# A nanobody interface on an Actinomycetota glyoxalase

The target is a glyoxalase from an Actinomycetota bacterium, possibly a single domain of the full protein. Its site combines a helical stretch (Asp38, Ile39, Ala41, Met42, Leu43, Pro45, Met46), a loop (Arg48, Arg49, Val50) and strand residues (His7, Asn9, Trp52, His62, Ser64, Pro65). All structures and binding effects were computed, not measured.

Target sequence: MPKSVHHVNLSVPEDGARAEGDWLIAMLGYVEVEGGPDIQAMLEPMGRRVWWFEADDGSQVHLSPNPDHLVVSAAHTAIRLDDDLDPCIGRLEAGGFETRTLAFDGERHVFVTDPAGNLWELVGP

Starting nanobody: QVQLQESGGGLVQAGGSLRLSCAASGRTSNLIIMAWFRQTPGKEREFVAAIDLEDGTTLYADSVKGRLTISRGNAKNTVSLQMNVLKPDDTAVYYCAALSLEFGEYSLYWGQGTQVTVSS

This is the structural model for those sequences.
């Protein structure tokens, strides 16, 4: 029996990880986390780094810079934002990110496209 | 799975030389970096040297520049650490490390370590 999502790995353009990471933090409330001192010691001097972001439940988003980045139609990540949903919508729209809301079964399902073109679904009351 | 086996550790007098070797086996096709770290009792593990397996670029901690040299070994998936002009402060357990990149994720593998002891 699966327990939970450990992490999601998302493709971004080769130079798009900073913009995507900033969006995850500022709009969705993720916290950027480091890969650990040993991994960083091997990567940083060679101009590499991890792009890891953590939610309150410990699940993570990992970004993969990819010169062949391709958006797959309808593929998306869904996260729950309960009390944070309305403030999140406000931040997204103030930042110029268009949202589209579907409501059914007593919940709102808010769709938005991130800076890399990846689709997100935000779920709450 | 990647397994790392260090060899070449031992006791040496100050000013002497020693050559460490590390062989990687198992699923090695996605290894991108191999490295040496060292740890003395009561201290955190510290980076010593690394080599990029794709282009041969080497990197050294400032504390070892000019005395230690990392290179690829003669056997496939092997790296060596040539240690010259050894000092008592170089006494430590030396660990081989390997980093792979597959499916956009880094995986870090460690050897069991080999003791280097430099006597005055």
């Amino acid at each position: 029996m699966p327990k939970s999502v450990h992490h999601v790995n998302l493709s971004v353009p080769e130079d798009g990880a900073r913009a995507e990471g900033d969006w995850l933090i500022a709009m969705l409330g993720y916290v950027e986390v480091e890969g650990g001192p040993d991994i960083q010691a091997m990567l940083e001097p060679m101009g590499r780094r991890v792009w890891w972001f953590e939610a309150d439940d410990g699940s993570q988003v990992h970004l993969s810079p990819n010169p062949d980045h391709l958006v797959v139609s309808a593929a998306h990540t869904a996260i729950r934002l309960d009390d944070d949903l309305d403030p999140c919508i406000g931040r997204l729209e103030a930042g110029g990110f268009e949202t589209r809301t579907l409501a059914f079964d007593g919940e709102r399902h808010v769709f938005v496209t991130d800076p890399a073109g990846n689709l997100w679904e935000l779920v709450g009351p | 799975q990647v397994q790392l086996q260090e060899s070449g550790g031992g006791l040496v007098q100050a000013g002497g030389s020693l050559r460490l070797s590390c062989a990687a086996s198992g699923r090695t096709s996605n290894l991108i970096i191999m490295a040496w770290f060292r740890q003395t009792p009561g201290k955190e593990r510290e980076f010593v040297a690394a080599i990029d397996l794709e282009d041969g670029t080497t990197l050294y901690a400032d504390s070892v520049k000019g005395r230690l040299t990392i290179s690829r070994g003669n056997a496939k998936n092997t790296v060596s650490l040539q240690m010259n002009v050894l000092k008592p402060d170089d006494t430590a357990v030396y660990y081989c490390a390997a980093l792979s990149l597959e499916f956009g994720e880094y995986s870090l593998y460690w050897g069991q370590g080999t003791q280097v002891t430099v006597s005055s």

Numbering runs sequentially along each chain, without an antibody scheme. Every mutation was in the nanobody, and each variant was compared with its parent, the best design up to that point.

## CDR1 and CDR3 along the helix

The first variant changed Leu99 to Phe in CDR3, where the leucine rested against target Leu43. Predicted affinity decreased. The ring reached target Ile39 and Met42 as well, but the nanobody's Ala97 and Leu108 both lost Met42, suggesting that the ring displaced its neighbors.

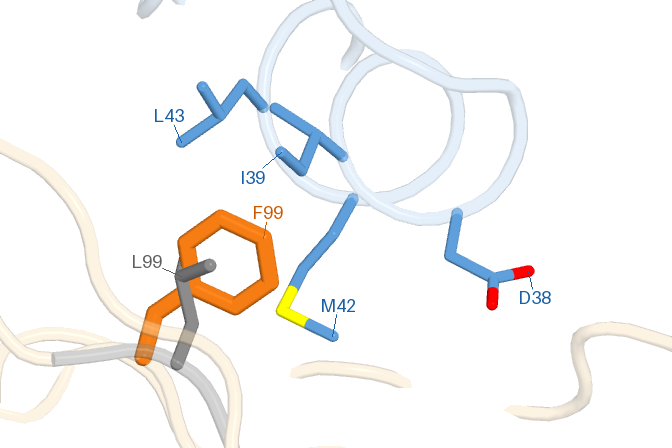
Leu99 to Phe beside target Asp38, Ile39, Met42 and Leu43, with the old side chain gray, the new one orange and target residues blue. These views use one predicted model apiece and draw its polar contacts as dashes; a bond that most other predictions lack is treated as absent in the text.

Leu99 to Ile was paired with Ile33 to Val, at a CDR1 position that touched target Met42 and Met46. Predicted binding stayed about the same. Ile99 added Met42, while Val33 gave up Met46 and the nanobody's Phe37 lost target Ala41, so gains and losses may have canceled.

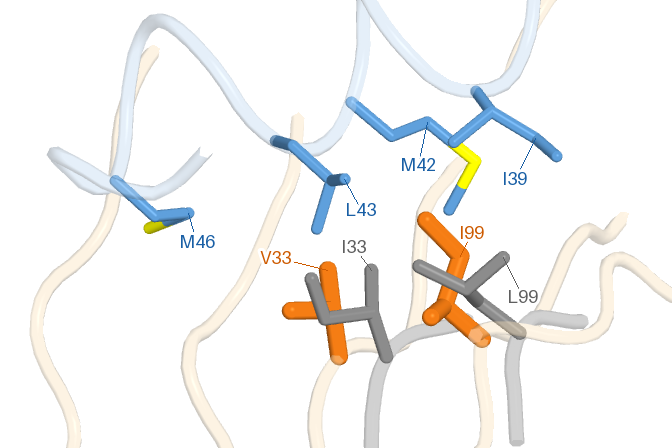
Leu99 to Ile and Ile33 to Val, with target Ile39, Met42, Leu43 and Met46.

Glu54 to Gln and Tyr106 to Asp came together. Glu54 had only grazed target Arg48, whereas Tyr106 lay against target Leu43 and Val50. The pair was predicted to weaken binding greatly, and no reliable complex emerged. Replacing a ring with a charge beside hydrophobic residues was a plausible cause, though neither mutation was tested alone.

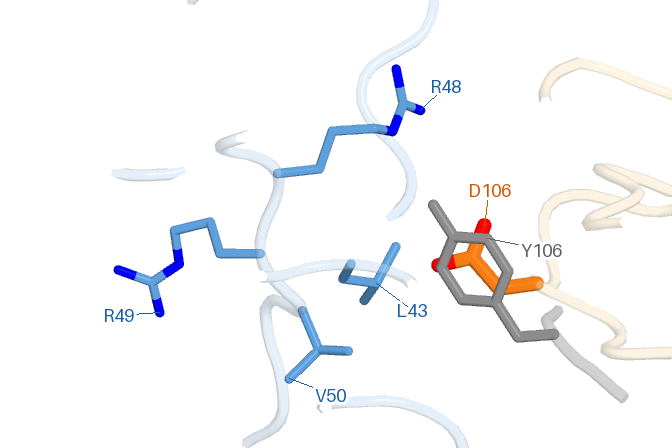
Tyr106 to Asp near target Leu43, Arg48, Arg49 and Val50.

Leu108, which met target Asp38, Ile39 and Met42, was changed to Phe. Predicted affinity hardly moved. The ring kept all those partners, although the nanobody's Ile33 lost Met42. This position apparently had room for extra bulk but no use for it.

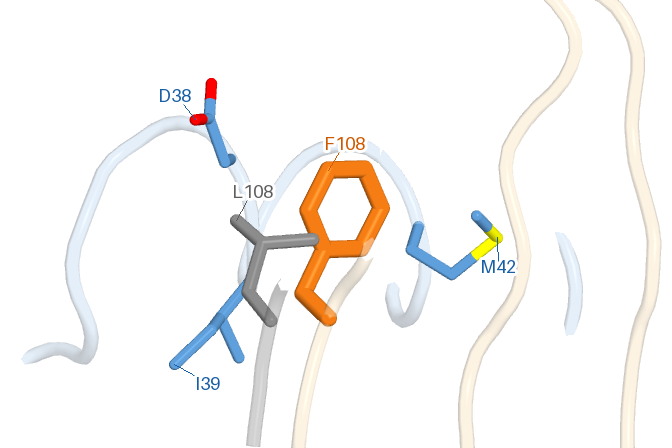
Leu108 to Phe with target Asp38, Ile39 and Met42.

## Between the helix and the strands

Leu99 to Tyr, beside target Leu43, was combined with Glu105 to Gln. The glutamate had hydrogen-bonded to target His7, Asn9 and His62. This variant was predicted to bind worse. Gln105 held no lasting contact, suggesting that the polar cluster preferred a carboxylate. Tyr99 added target Met42, but the nanobody's Ile33 and Ala35 lost it, so both mutations may have contributed.

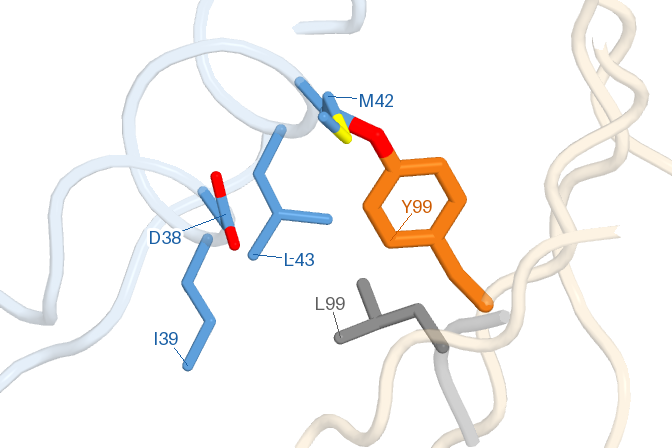
Leu99 to Tyr with target Asp38, Ile39, Met42 and Leu43.

Asp52 to Ser altered a CDR2 contact with target Met46, and Gly104 to His altered a residue whose backbone hydrogen-bonded to target Ser64. Together they left predicted binding essentially unchanged. Ser52 still touched Met46, and His104 kept the bond while leaning on Ser64, as might be expected of an interaction made through the main chain.

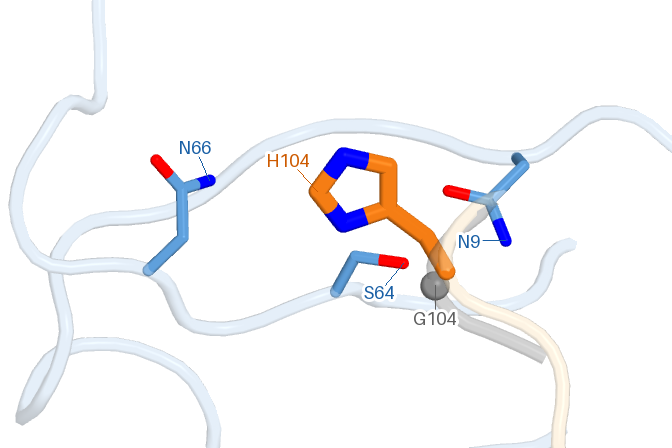
Gly104 to His near target Asn9, Ser64 and Asn66.

Ala97 to Met was made with Phe103 to His. The alanine sat against target Met42, and the phenylalanine brushed target Asn9. Predicted affinity fell sharply, leaving no trustworthy model of the complex. A long side chain may not have fitted where alanine met the helix, but the histidine's share was unknown.

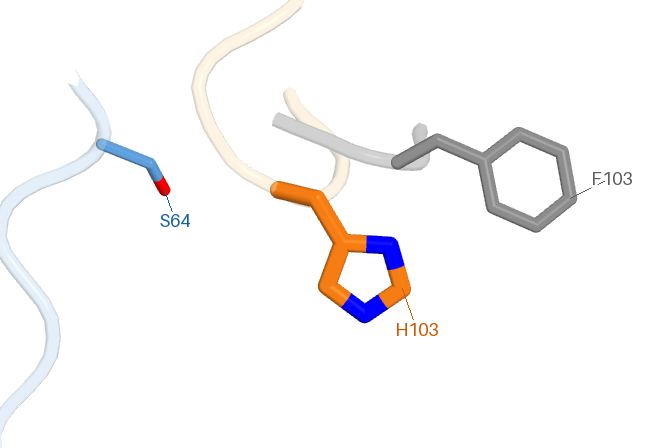
Phe103 to His near target Ser64.

## The loops at the rim

Gly56 to Ser, at a position with no regular target contact, accompanied Leu101 to Asn, which replaced a marginal contact with target Arg48. The mutations were predicted to destabilize the complex. Neither new residue engaged the target, and so small a change in contacts explained little.

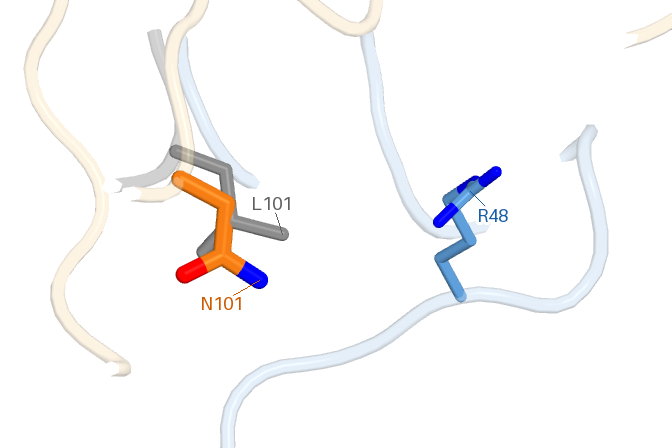
Leu101 to Asn near target Arg48.

The next variant changed Glu102 to Asp and Phe103 to Gly. Glu102 had no persistent partner, and Phe103 only skimmed target Asn9. Predicted affinity decreased, even though the Gly103 backbone formed a hydrogen bond to target Ser64 and Asp102 remained unengaged. Glycine may have made the loop too flexible, a cost that contacts would not show.

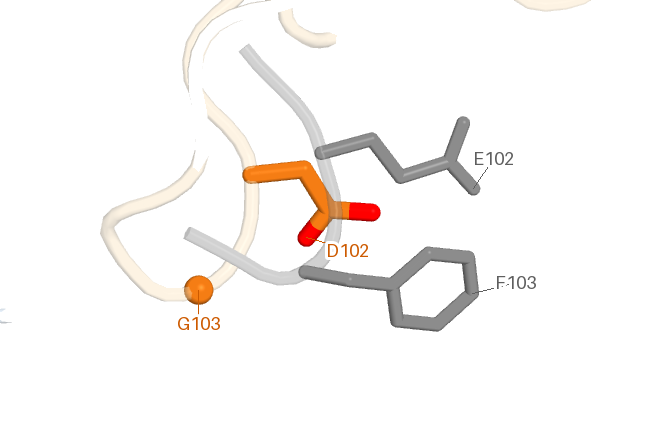
Phe103 to Gly and Glu102 to Asp, with no target residue close enough to be drawn.

Leu101 to Asn, near target Arg48, was tried again, now with Ser29 to Phe at a CDR1 position that lacked a stable contact. The variant was predicted to bind worse than the parent. Neither new side chain found a partner, though the nanobody's Leu59 gained target Met46. Asn101 was the shared suspect in both variants, but was never isolated.

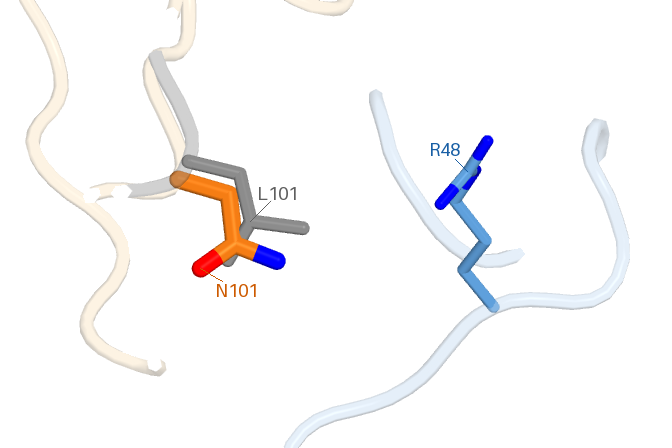
Leu101 to Asn, drawn with target Arg48.

## The helix face around Met42

Ile33 to Val returned alongside Asp52 to Tyr. Both old residues touched target Met46, and Ile33 also touched Met42. The pair was predicted to strengthen binding and became the new parent. Tyr52 lay against Met46 and hydrogen-bonded to the backbone of Met42, while Val33 kept only Met42. A ring with a hydroxyl probably suited this mix of nonpolar surface and exposed backbone, although it was not tested without the valine.

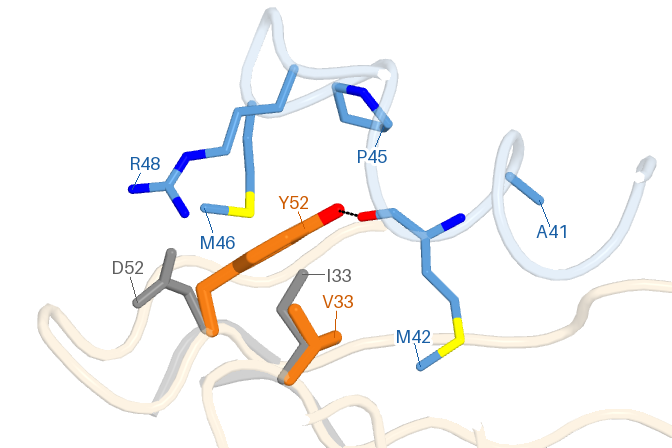
Asp52 to Tyr and Ile33 to Val, with target Ala41, Met42, Pro45, Met46 and Arg48.

Leu59 to Val and Leu99 to Ile followed. In this parent, Leu59 touched target Pro45, and Leu99 touched target Met42 and Leu43. Predicted affinity increased, and both mutations were carried forward. Val59 retained Pro45, Ile99 extended to Ile39, and the nanobody's Tyr106 traded target Val50 for packing and a hydrogen bond with Arg48. Since Ile99 had earlier appeared in a neutral variant, the gain may have depended on Val59 or Tyr52.

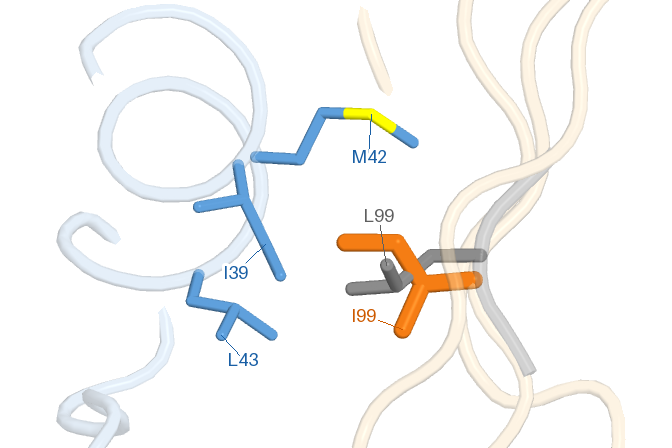
Leu99 to Ile with target Ile39, Met42 and Leu43.

Met34 to Leu and Ala35 to Leu changed adjacent residues, the first just reaching target Met42 and the second sitting against it. They were predicted to weaken binding. Leu34 lost touch, and Leu35 met Met42 and Met46 only faintly. The nanobody's Val33 lost Met42, and its Phe37 and Phe47 shifted along the helix, suggesting that bulk at position 35 pushed the helix out of place.

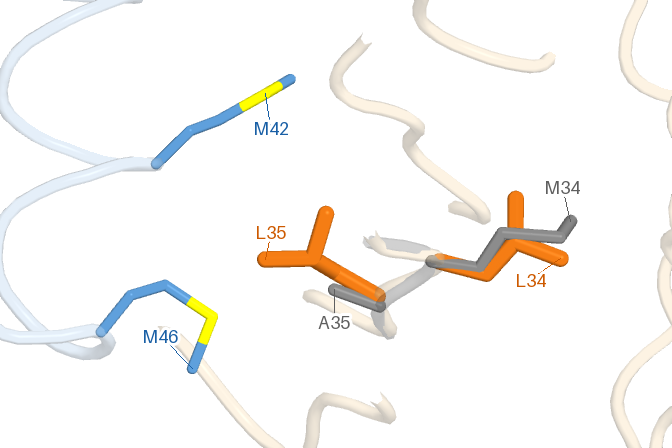
Ala35 to Leu and Met34 to Leu with target Met42 and Met46, the old binder laid onto the new pose.

## CDR3 across the site

Ala97 to Met, against target Met42, was combined with Glu105 to Gln, at the residue bonded to target His7, Asn9 and His62. The variant was predicted to bind far worse and could not be placed with confidence. Both variants carrying Met97 had behaved this way, which pointed to crowding at the helix, here perhaps compounded by loss of the carboxylate.

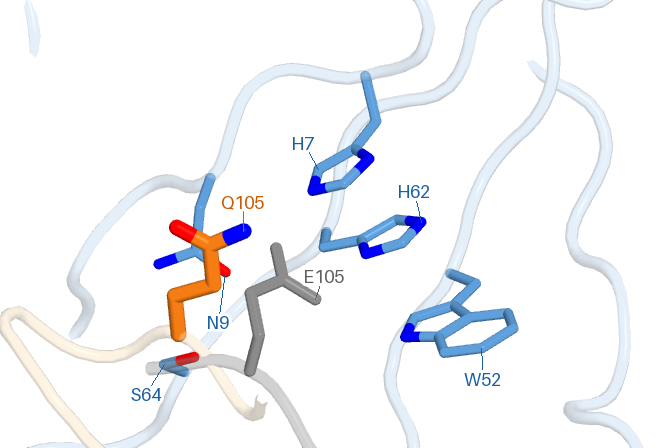
Glu105 to Gln with target His7, Asn9, Trp52, His62 and Ser64.

Leu101, in glancing contact with target Arg48, was changed to Tyr. This single mutation was predicted to stabilize the complex and was kept. The tyrosine lightly touched target Arg48, Ser64 and Pro65. A large ring may have spanned the gap between loop and strand as leucine and asparagine could not, though such faint contacts were only a partial explanation.

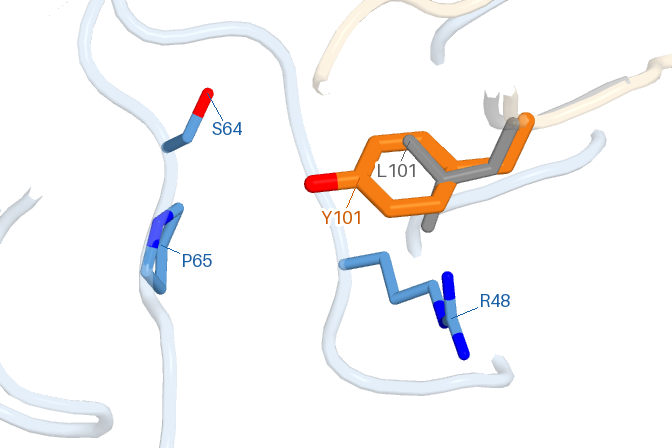
Leu101 to Tyr with target Arg48, Ser64 and Pro65.

## The whole interface

The best design carried Ile33 to Val, Asp52 to Tyr, Leu59 to Val, Leu99 to Ile and Leu101 to Tyr. It was predicted to bind far better than the starting nanobody, and its interface was modelled with confidence.

Final nanobody: QVQLQESGGGLVQAGGSLRLSCAASGRTSNLIVMAWFRQTPGKEREFVAAIYLEDGTTVYADSVKGRLTISRGNAKNTVSLQMNVLKPDDTAVYYCAAISYEFGEYSLYWGQGTQVTVSS

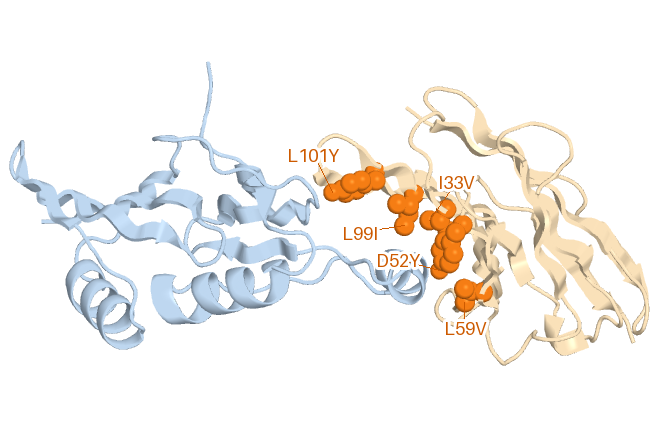
The final complex, with the target pale blue, the nanobody pale orange and side chains that differ from the start as orange spheres.

The predictions favored a close hydrophobic fit around target Met42, supplied by the nanobody's Val33, Ala35, Phe37, Ala97, Ile99 and Leu108. Positions 35 and 97 appeared to need small side chains, and 99 an aliphatic one, while 108 accepted leucine or phenylalanine. Further along the helix, the favored design used Tyr52 to cover target Pro45 and Met46 and bond to the backbone, with Val59 also on Pro45. Target Asp38 formed a salt bridge with framework Arg45, which was never varied.

Beyond the helix, the predictions favored glutamate at nanobody position 105 for target His7, Asn9 and His62, backbone hydrogen bonding from position 104, and tyrosines at 101 and 106 near target Arg48. They argued most directly against a ring at 99. From paired mutations, they also cautioned against bulk at 35 or 97, asparagine at 101, replacing Phe103, neutralizing Glu105 and putting a charge at 106.